# Shaping a Minibinder for a Brachyspira DUF3806 Protein

The target, a DUF3806 domain-containing protein from Brachyspira: MIMSKYILPENDIIRTANWISNFLIREGYHIDYTLQSLKEIDKFFKEKINKILENDDNSRNFIFAIATYIGEIIKMHFDGKWVISREVDLDDEAIGIDFKNHSIIYPLNITLELIQKQYTLEQYIKENFNTDI

The starting minibinder, 83 residues long: MNLSPIDREIYEIVQIFKKEFEEAASKVNAMKNNTKSLKYSRLKLKIEVIMGELEELAEITKSKEVAKLIDELYSAADSFLKQ

The predicted pose of the binder on its target:
Amino acid sequence: MIMSKYILPENDIIRTANWISNFLIREGYHIDYTLQSLKEIDKFFKEKINKILENDDNSRNFIFAIATYIGEIIKMHFDGKWVISREVDLDDEAIGIDFKNHSIIYPLNITLELIQKQYTLEQYIKENFNTDI
Amino acid sequence: MNLSPIDREIYEIVQIFKKEFEEAASKVNAMKNNTKSLKYSRLKLKIEVIMGELEELAEITKSKEVAKLIDELYSAADSFLKQ
Repeated sequence: MIMSKYILPENDIIRTANWISNFLIREGYHIDYTLQSLKEIDKFFKEKINKILENDDNSRNFIFAIATYIGEIIKMHFDGKWVISREVDLDDEAIGIDFKNHSIIYPLNITLELIQKQYTLEQYIKENFNTDI
Repeated sequence: MNLSPIDREIYEIVQIFKKEFEEAASKVNAMKNNTKSLKYSRLKLKIEVIMGELEELAEITKSKEVAKLIDELYSAADSFLKQ
């Protein structure tokens, strides 16, 4: 048994979000840390995510990195706070966003559901934060 | 040795990244029998993220000495990931 006991520092989350944002900008997407940029993530998922998933070597890291960007945007715009949680079944440390009403969301789970086409980020933000982007 | 305040800050950041790279690379090497684990993948991602940060610092620094340190660390990290 090894060691998803270690807490990811928030600085590593922020650096990872910056790293994936730069990648997405190079791919031609308008990524600027606004809520509206989540529509660009929806566009990326429609246009290119399947090519990323075909490359098994990097797909898990790409999914995680995209989740950090999505989470950072939600955290910034809805007054959330990054926290580490061990309630997720993955071998990885769970990163969550805690809100003042004591709800927690998990950006990796959100990202996996987007890949499975359960919804778009636009729909998610409207339904969960009552906000049109 | 007379660095501007900005280049002195970049120098200190590069030293932090060097230590973080060396620690991550050592852990990657210790896990050669477990290359499918998520921890292994996340350590390699951390090294790639460091390389991206070094690219940004290289665009900012005006010191040839600091630029050389950035290039050396970037090349070491790149070579490590490509082996």

The site is mostly helical. The target offers aromatic surfaces at Tyr6, Trp19 and Phe64, charges at Asp12, Arg15, Arg60 and Asp92, amides at Asn18, Asn22 and Asn61, and a hydrophobic N-terminus.

All structures here are computed, and each change in binding is a model's judgment of the interface, not a measurement. Every round tests one replacement against the baseline, the best design so far.

## Around the target's Arg60, Asn61 and Phe64

Q: In binder helix 2, Leu45 rests against the target's Trp19, Asn61 and Phe64. What does p.Leu45Ile do?

A: It is predicted to impair binding severely, and no reliable complex emerges. Isoleucine is just as large but branches nearer the backbone, so this spot probably selects for shape.

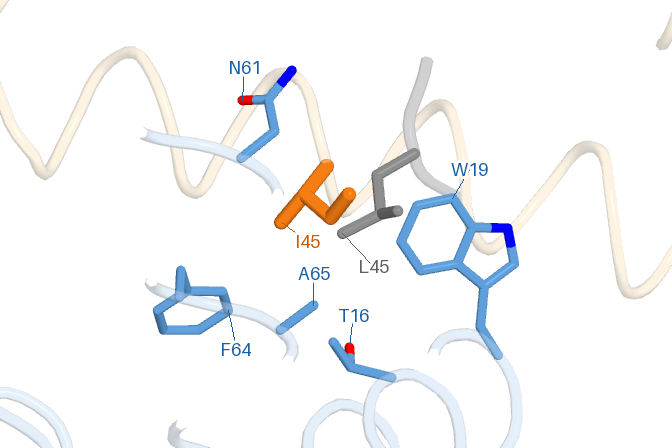
p.Leu45Ile among target Trp19, Asn61 and Phe64, with the old side chain gray, the new one orange and target residues blue. The close-ups each come from a single predicted structure, whose polar contacts are dashed; the description keeps to bonds found in a majority of the models.

Q: A turn away, binder Arg42 hydrogen-bonds to the target's Asn61, leans on its Phe64 and forms a salt bridge with its Asp92. How does p.Arg42Trp fare?

A: The variant is expected to be a much weaker binder, and its placement is uncertain. A rigid indole presumably cannot reproduce arginine's flexible reach and polar tip.

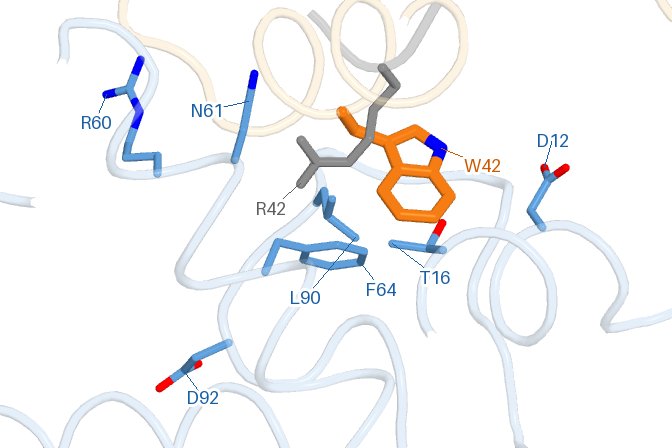
p.Arg42Trp beside target Asn61, Phe64 and Asp92.

Q: Binder Leu38, also in helix 2, lies against target Arg60. What follows from p.Leu38Gly?

A: A weaker binder is expected. Gly38 only grazes that arginine, so lost packing is a likely cause, and glycine may also loosen the helix.

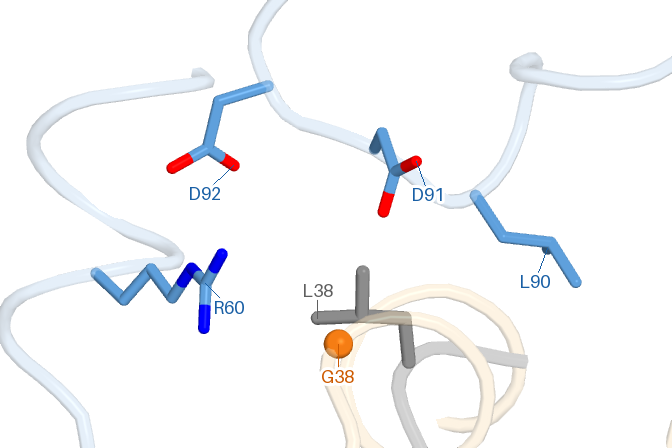
p.Leu38Gly near target Arg60, Leu90 and Asp92.

## Binder helix 1 and the target's N-terminus

Q: Ala24, in binder helix 1, has no persistent contact with the target. What should we expect of p.Ala24Leu?

A: This replacement is predicted to improve binding greatly, and it enters the baseline. Leu24 has no lasting target contact either, but others appear: binder Ile13 meets target Ile2, binder Glu48 makes a backbone hydrogen bond to target Trp19, and binder Glu53 forms a salt bridge with target Arg15. The larger side chain may act indirectly, adjusting how the binder's helices sit.

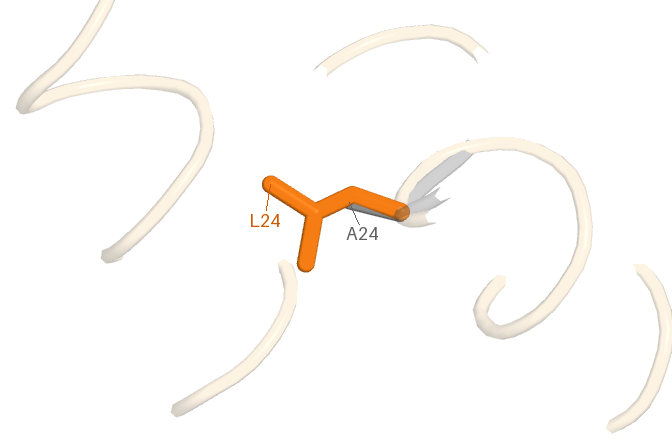
p.Ala24Leu, with the old binder laid onto the new pose and no target residue near enough to draw.

Q: Glu9, early in binder helix 1, touches the target's Met1, Ile2 and Met3 and hydrogen-bonds to the backbone of that Ile2 and Met3. What happens with p.Glu9His?

A: Predicted binding hardly moves, and the baseline keeps Glu9. His9 holds no steady contact, binder Ile13 leaves target Tyr6, and binder Glu56 loses a salt bridge to target Lys5. These interactions seem dispensable here.

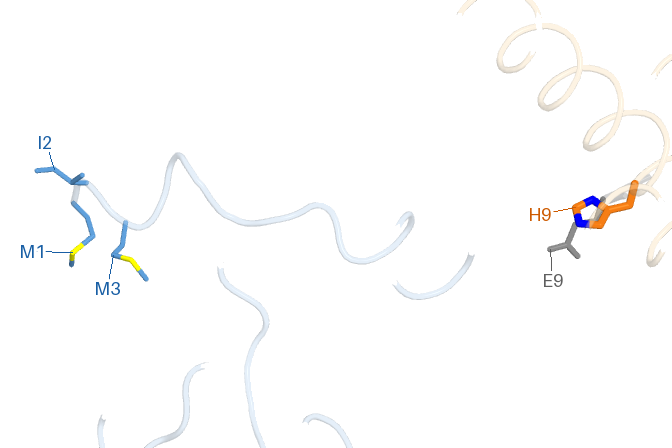
p.Glu9His next to target Met1, Ile2 and Met3.

## Around the target's Trp19, Tyr6 and Arg15

Q: Return to binder Leu45, set against the target's Trp19, Asn61 and Phe64. What comes of p.Leu45Tyr?

A: A far weaker binder is expected, with no trustworthy pose. Aromatic neighbors need not welcome another ring: tyrosine is probably the wrong size and shape for the space leucine fills.

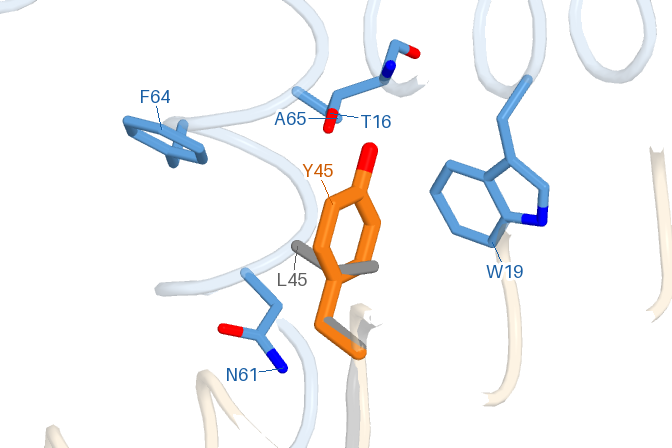
p.Leu45Tyr laid onto the earlier design's pose, with target Trp19, Asn61 and Phe64.

Q: Phe17, in binder helix 1, contacts target Tyr6. What does the added hydroxyl of p.Phe17Tyr do?

A: It is predicted to leave binding about the same and is not kept. Tyr17 merely brushes target Arg15. Binder Ile13 loses its contact with target Tyr6, while binder Glu20 no longer sits near the like charge of target Asp12, so loss and relief may cancel.

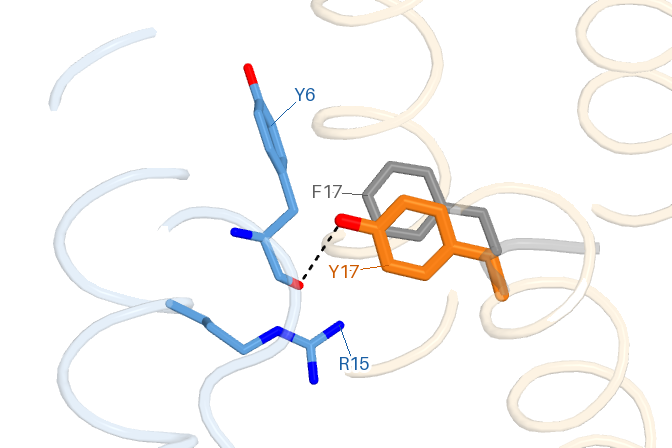
p.Phe17Tyr with target Tyr6 and Arg15.

Q: Glu53, in binder helix 2, lies against target Tyr6 and pairs its charge with target Arg15. How does p.Glu53Asp, one methylene shorter, compare?

A: It is predicted to impair binding sharply. Yet Asp53 keeps those interactions, and binder Ile6, Phe17 and Leu57 gain contacts with target Ile2, Arg15 and Tyr6, respectively. Binder Glu48 loses its backbone hydrogen bond to target Trp19. The shorter acid may pull the helix out of position, but the contacts do not explain so large a drop.

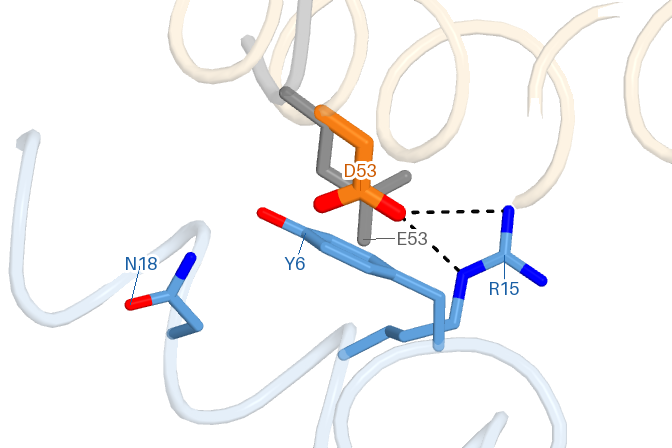
p.Glu53Asp near target Tyr6, Arg15 and Asn18.

Q: On the same helix, binder Glu48 meets target Trp19 through packing and a backbone hydrogen bond. What about p.Glu48Asp?

A: We expect a much weaker binder. Asp48 still touches the tryptophan but loses the hydrogen bond. Binder Glu53 trades target Arg15 for a salt bridge to target Lys5 and a hydrogen bond to target Tyr6, and binder Val49 reaches target Thr16. This suggests a less favorable seating of helix 2.

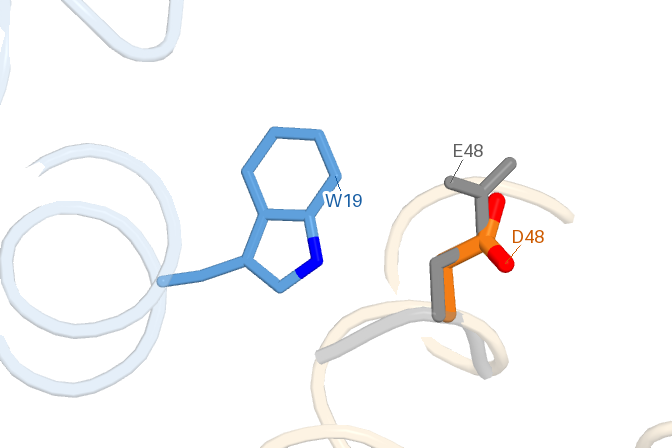
p.Glu48Asp beside target Trp19.

## The binder loop and nearby helix 2

Q: Lys36, in the binder loop before helix 2, makes only glancing contact with target Arg60. Where does p.Lys36Ile lead?

A: The replacement is predicted to impair binding. Ile36 makes a backbone hydrogen bond to that arginine, so the contacts offer no explanation. A branched hydrophobic residue may simply suit the loop less well.

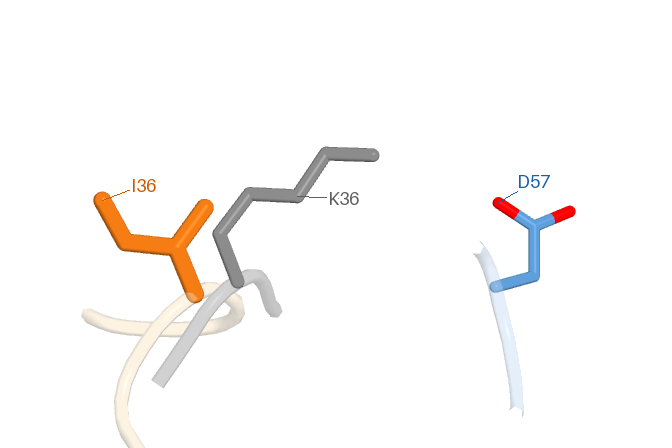
p.Lys36Ile near target Asp57.

Q: With Leu24 in the baseline, binder Leu45 still sits against the target's Trp19, Asn61 and Phe64. How does p.Leu45Ile behave in this setting?

A: Again a far weaker binder is expected, and again it cannot be placed reliably. The apparent preference for leucine's shape holds in both backgrounds.

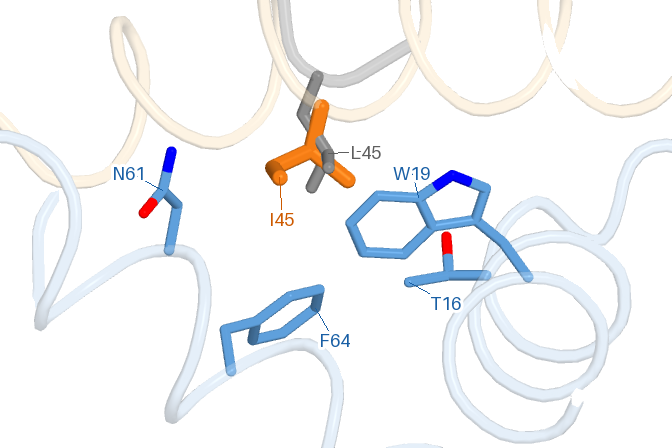
p.Leu45Ile among target Thr16, Trp19, Asn61 and Phe64.

## The flanks at target Tyr6, Phe64 and Ile2

Q: Binder Phe17 rests on target Tyr6. What happens when p.Phe17Leu exchanges its ring for an aliphatic chain?

A: The exchange is predicted to improve binding and is carried forward. Leu17 keeps the tyrosine contact, perhaps fitting more easily than either aromatic side chain. Binder Glu56 loses its salt bridge to target Lys5, and binder Glu48 its backbone hydrogen bond to target Trp19. Losing that hydrogen bond is therefore unlikely, by itself, to explain the aspartate rounds.

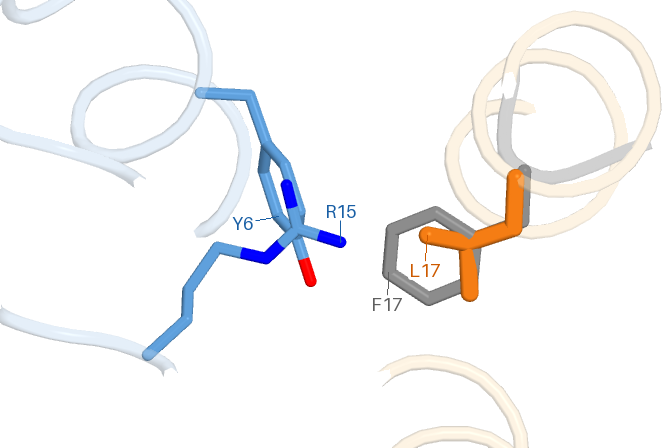
p.Phe17Leu with target Tyr6 and Arg15.

Q: Binder Arg42 now hydrogen-bonds to target Asn61 and lies along target Phe64. What does p.Arg42Tyr bring?

A: A much weaker binder is the expectation. Tyr42 touches the target's Phe64 and Leu90 but drops the hydrogen bond, and binder Lys36 loses its backbone bond to target Arg60. As with tryptophan, aromatic bulk seems a poor substitute for a long, charged hydrogen-bond donor.

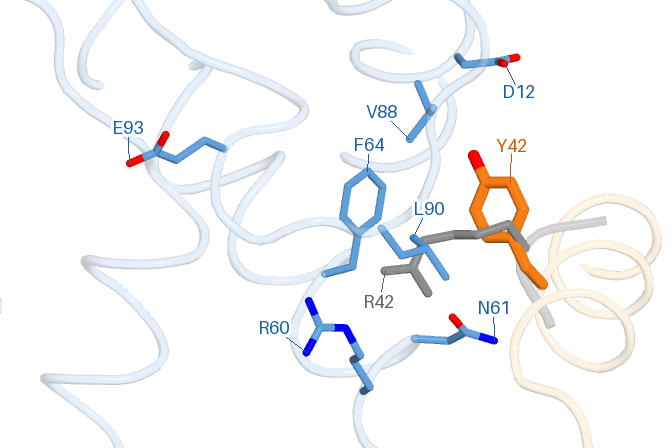
p.Arg42Tyr amid target Arg60, Asn61, Phe64 and Leu90.

Q: In this baseline, binder Glu9 touches target Ile2 and hydrogen-bonds to its backbone. What is your guess for p.Glu9Ile?

A: It is predicted to impair binding heavily. Ile9 finds no stable partner, the pose shifts, and binder Ile13 and Ile16 part from target Ile2 and Met3, respectively. Histidine gives up the glutamate's contacts at little predicted cost, so the trouble may be isoleucine's hydrophobic, branched character, although the two rounds have different baselines.

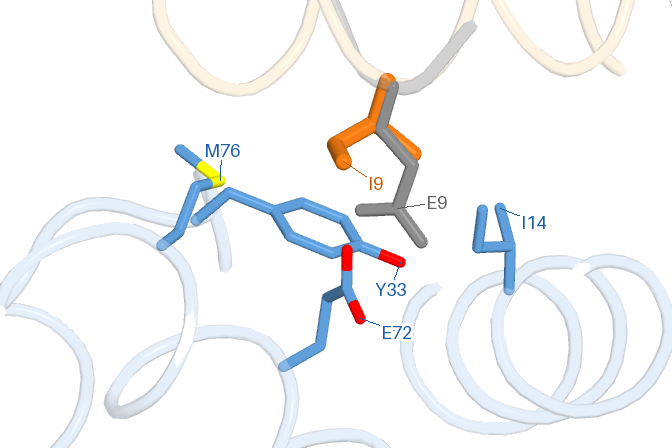
p.Glu9Ile, with the old binder laid onto the new pose, near target Ile14, Tyr33, Glu72 and Met76.

Q: Leu57, in binder helix 2, does not consistently touch the target. What is the effect of p.Leu57Phe?

A: The variant is expected to be a stronger binder and becomes the baseline. Phe57 settles against the target's Ile2 and Tyr6, so the ring probably reaches hydrophobic surface that leucine leaves uncovered.

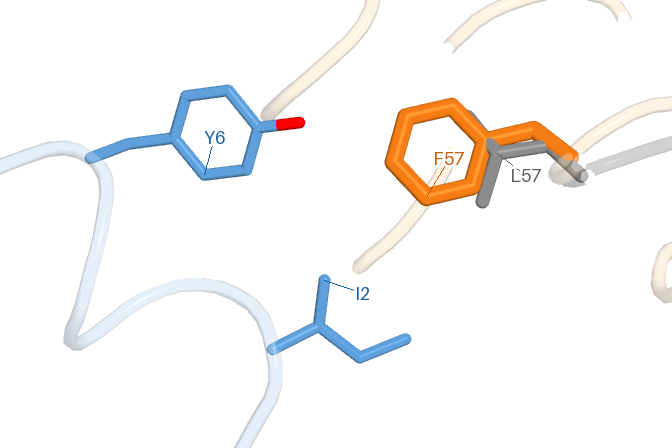
p.Leu57Phe beside target Ile2 and Tyr6.

Q: With binder Phe57 against the target's Ile2 and Tyr6, what does p.Phe57Tyr do?

A: Binding is predicted to stay essentially level, so Phe57 remains. Tyr57 keeps the packing and adds a hydrogen bond to target Tyr6. That bond may only repay the cost of stripping water from the hydroxyl.

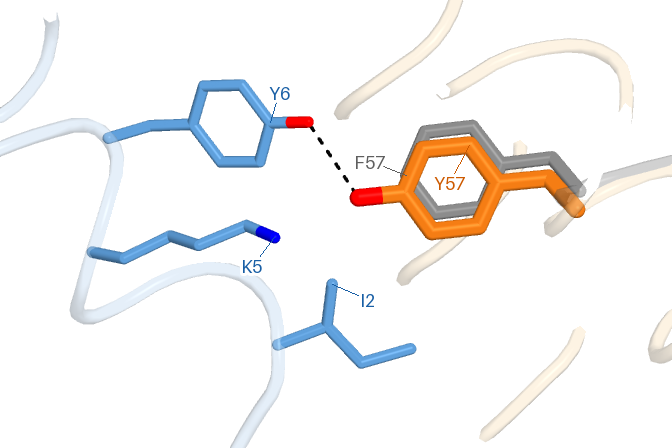
p.Phe57Tyr with target Ile2, Lys5 and Tyr6.

## The whole interface

The best design carries p.Phe17Leu/p.Ala24Leu/p.Leu57Phe and is expected to be a much stronger binder than the starting one, with a confidently modelled interface.

Its sequence: MNLSPIDREIYEIVQILKKEFEELASKVNAMKNNTKSLKYSRLKLKIEVIMGELEEFAEITKSKEVAKLIDELYSAADSFLKQ

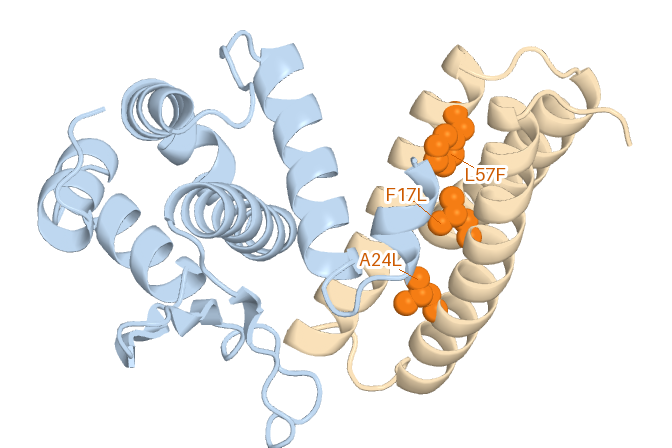
The final complex, with the target pale blue, the binder pale orange and the side chains that differ from the start as orange spheres.

Along binder helix 2, the predictions favor precise shapes. Position 45 calls for leucine against the target's Trp19, Asn61 and Phe64, and position 42 for arginine reaching target Asn61. Binder Leu38 covers target Arg60, while the full length of glutamate is preferred at position 48, beside target Trp19, and at 53, beside target Tyr6 and Arg15. Binder Val49 also meets target Arg15 and Trp19, and binder Glu56 hydrogen-bonds to target Asn18 and Asn22, though no round tests either.

Around the target's Ile2 and Tyr6, the predictions favor hydrophobic cover, with leucine at binder position 17 and an aromatic ring at 57. They also favor leucine at 24, where the largest predicted gain arises without steady target contact. Binder position 9 accepts polar glutamate or histidine.

In the binder, the predictions advise against isoleucine at 9, 36 or 45, tyrosine at 45, tryptophan or tyrosine at 42, glycine at 38, and aspartate at 48 or 53. Against this target, a side chain's length and branching appear to matter as much as its chemical class.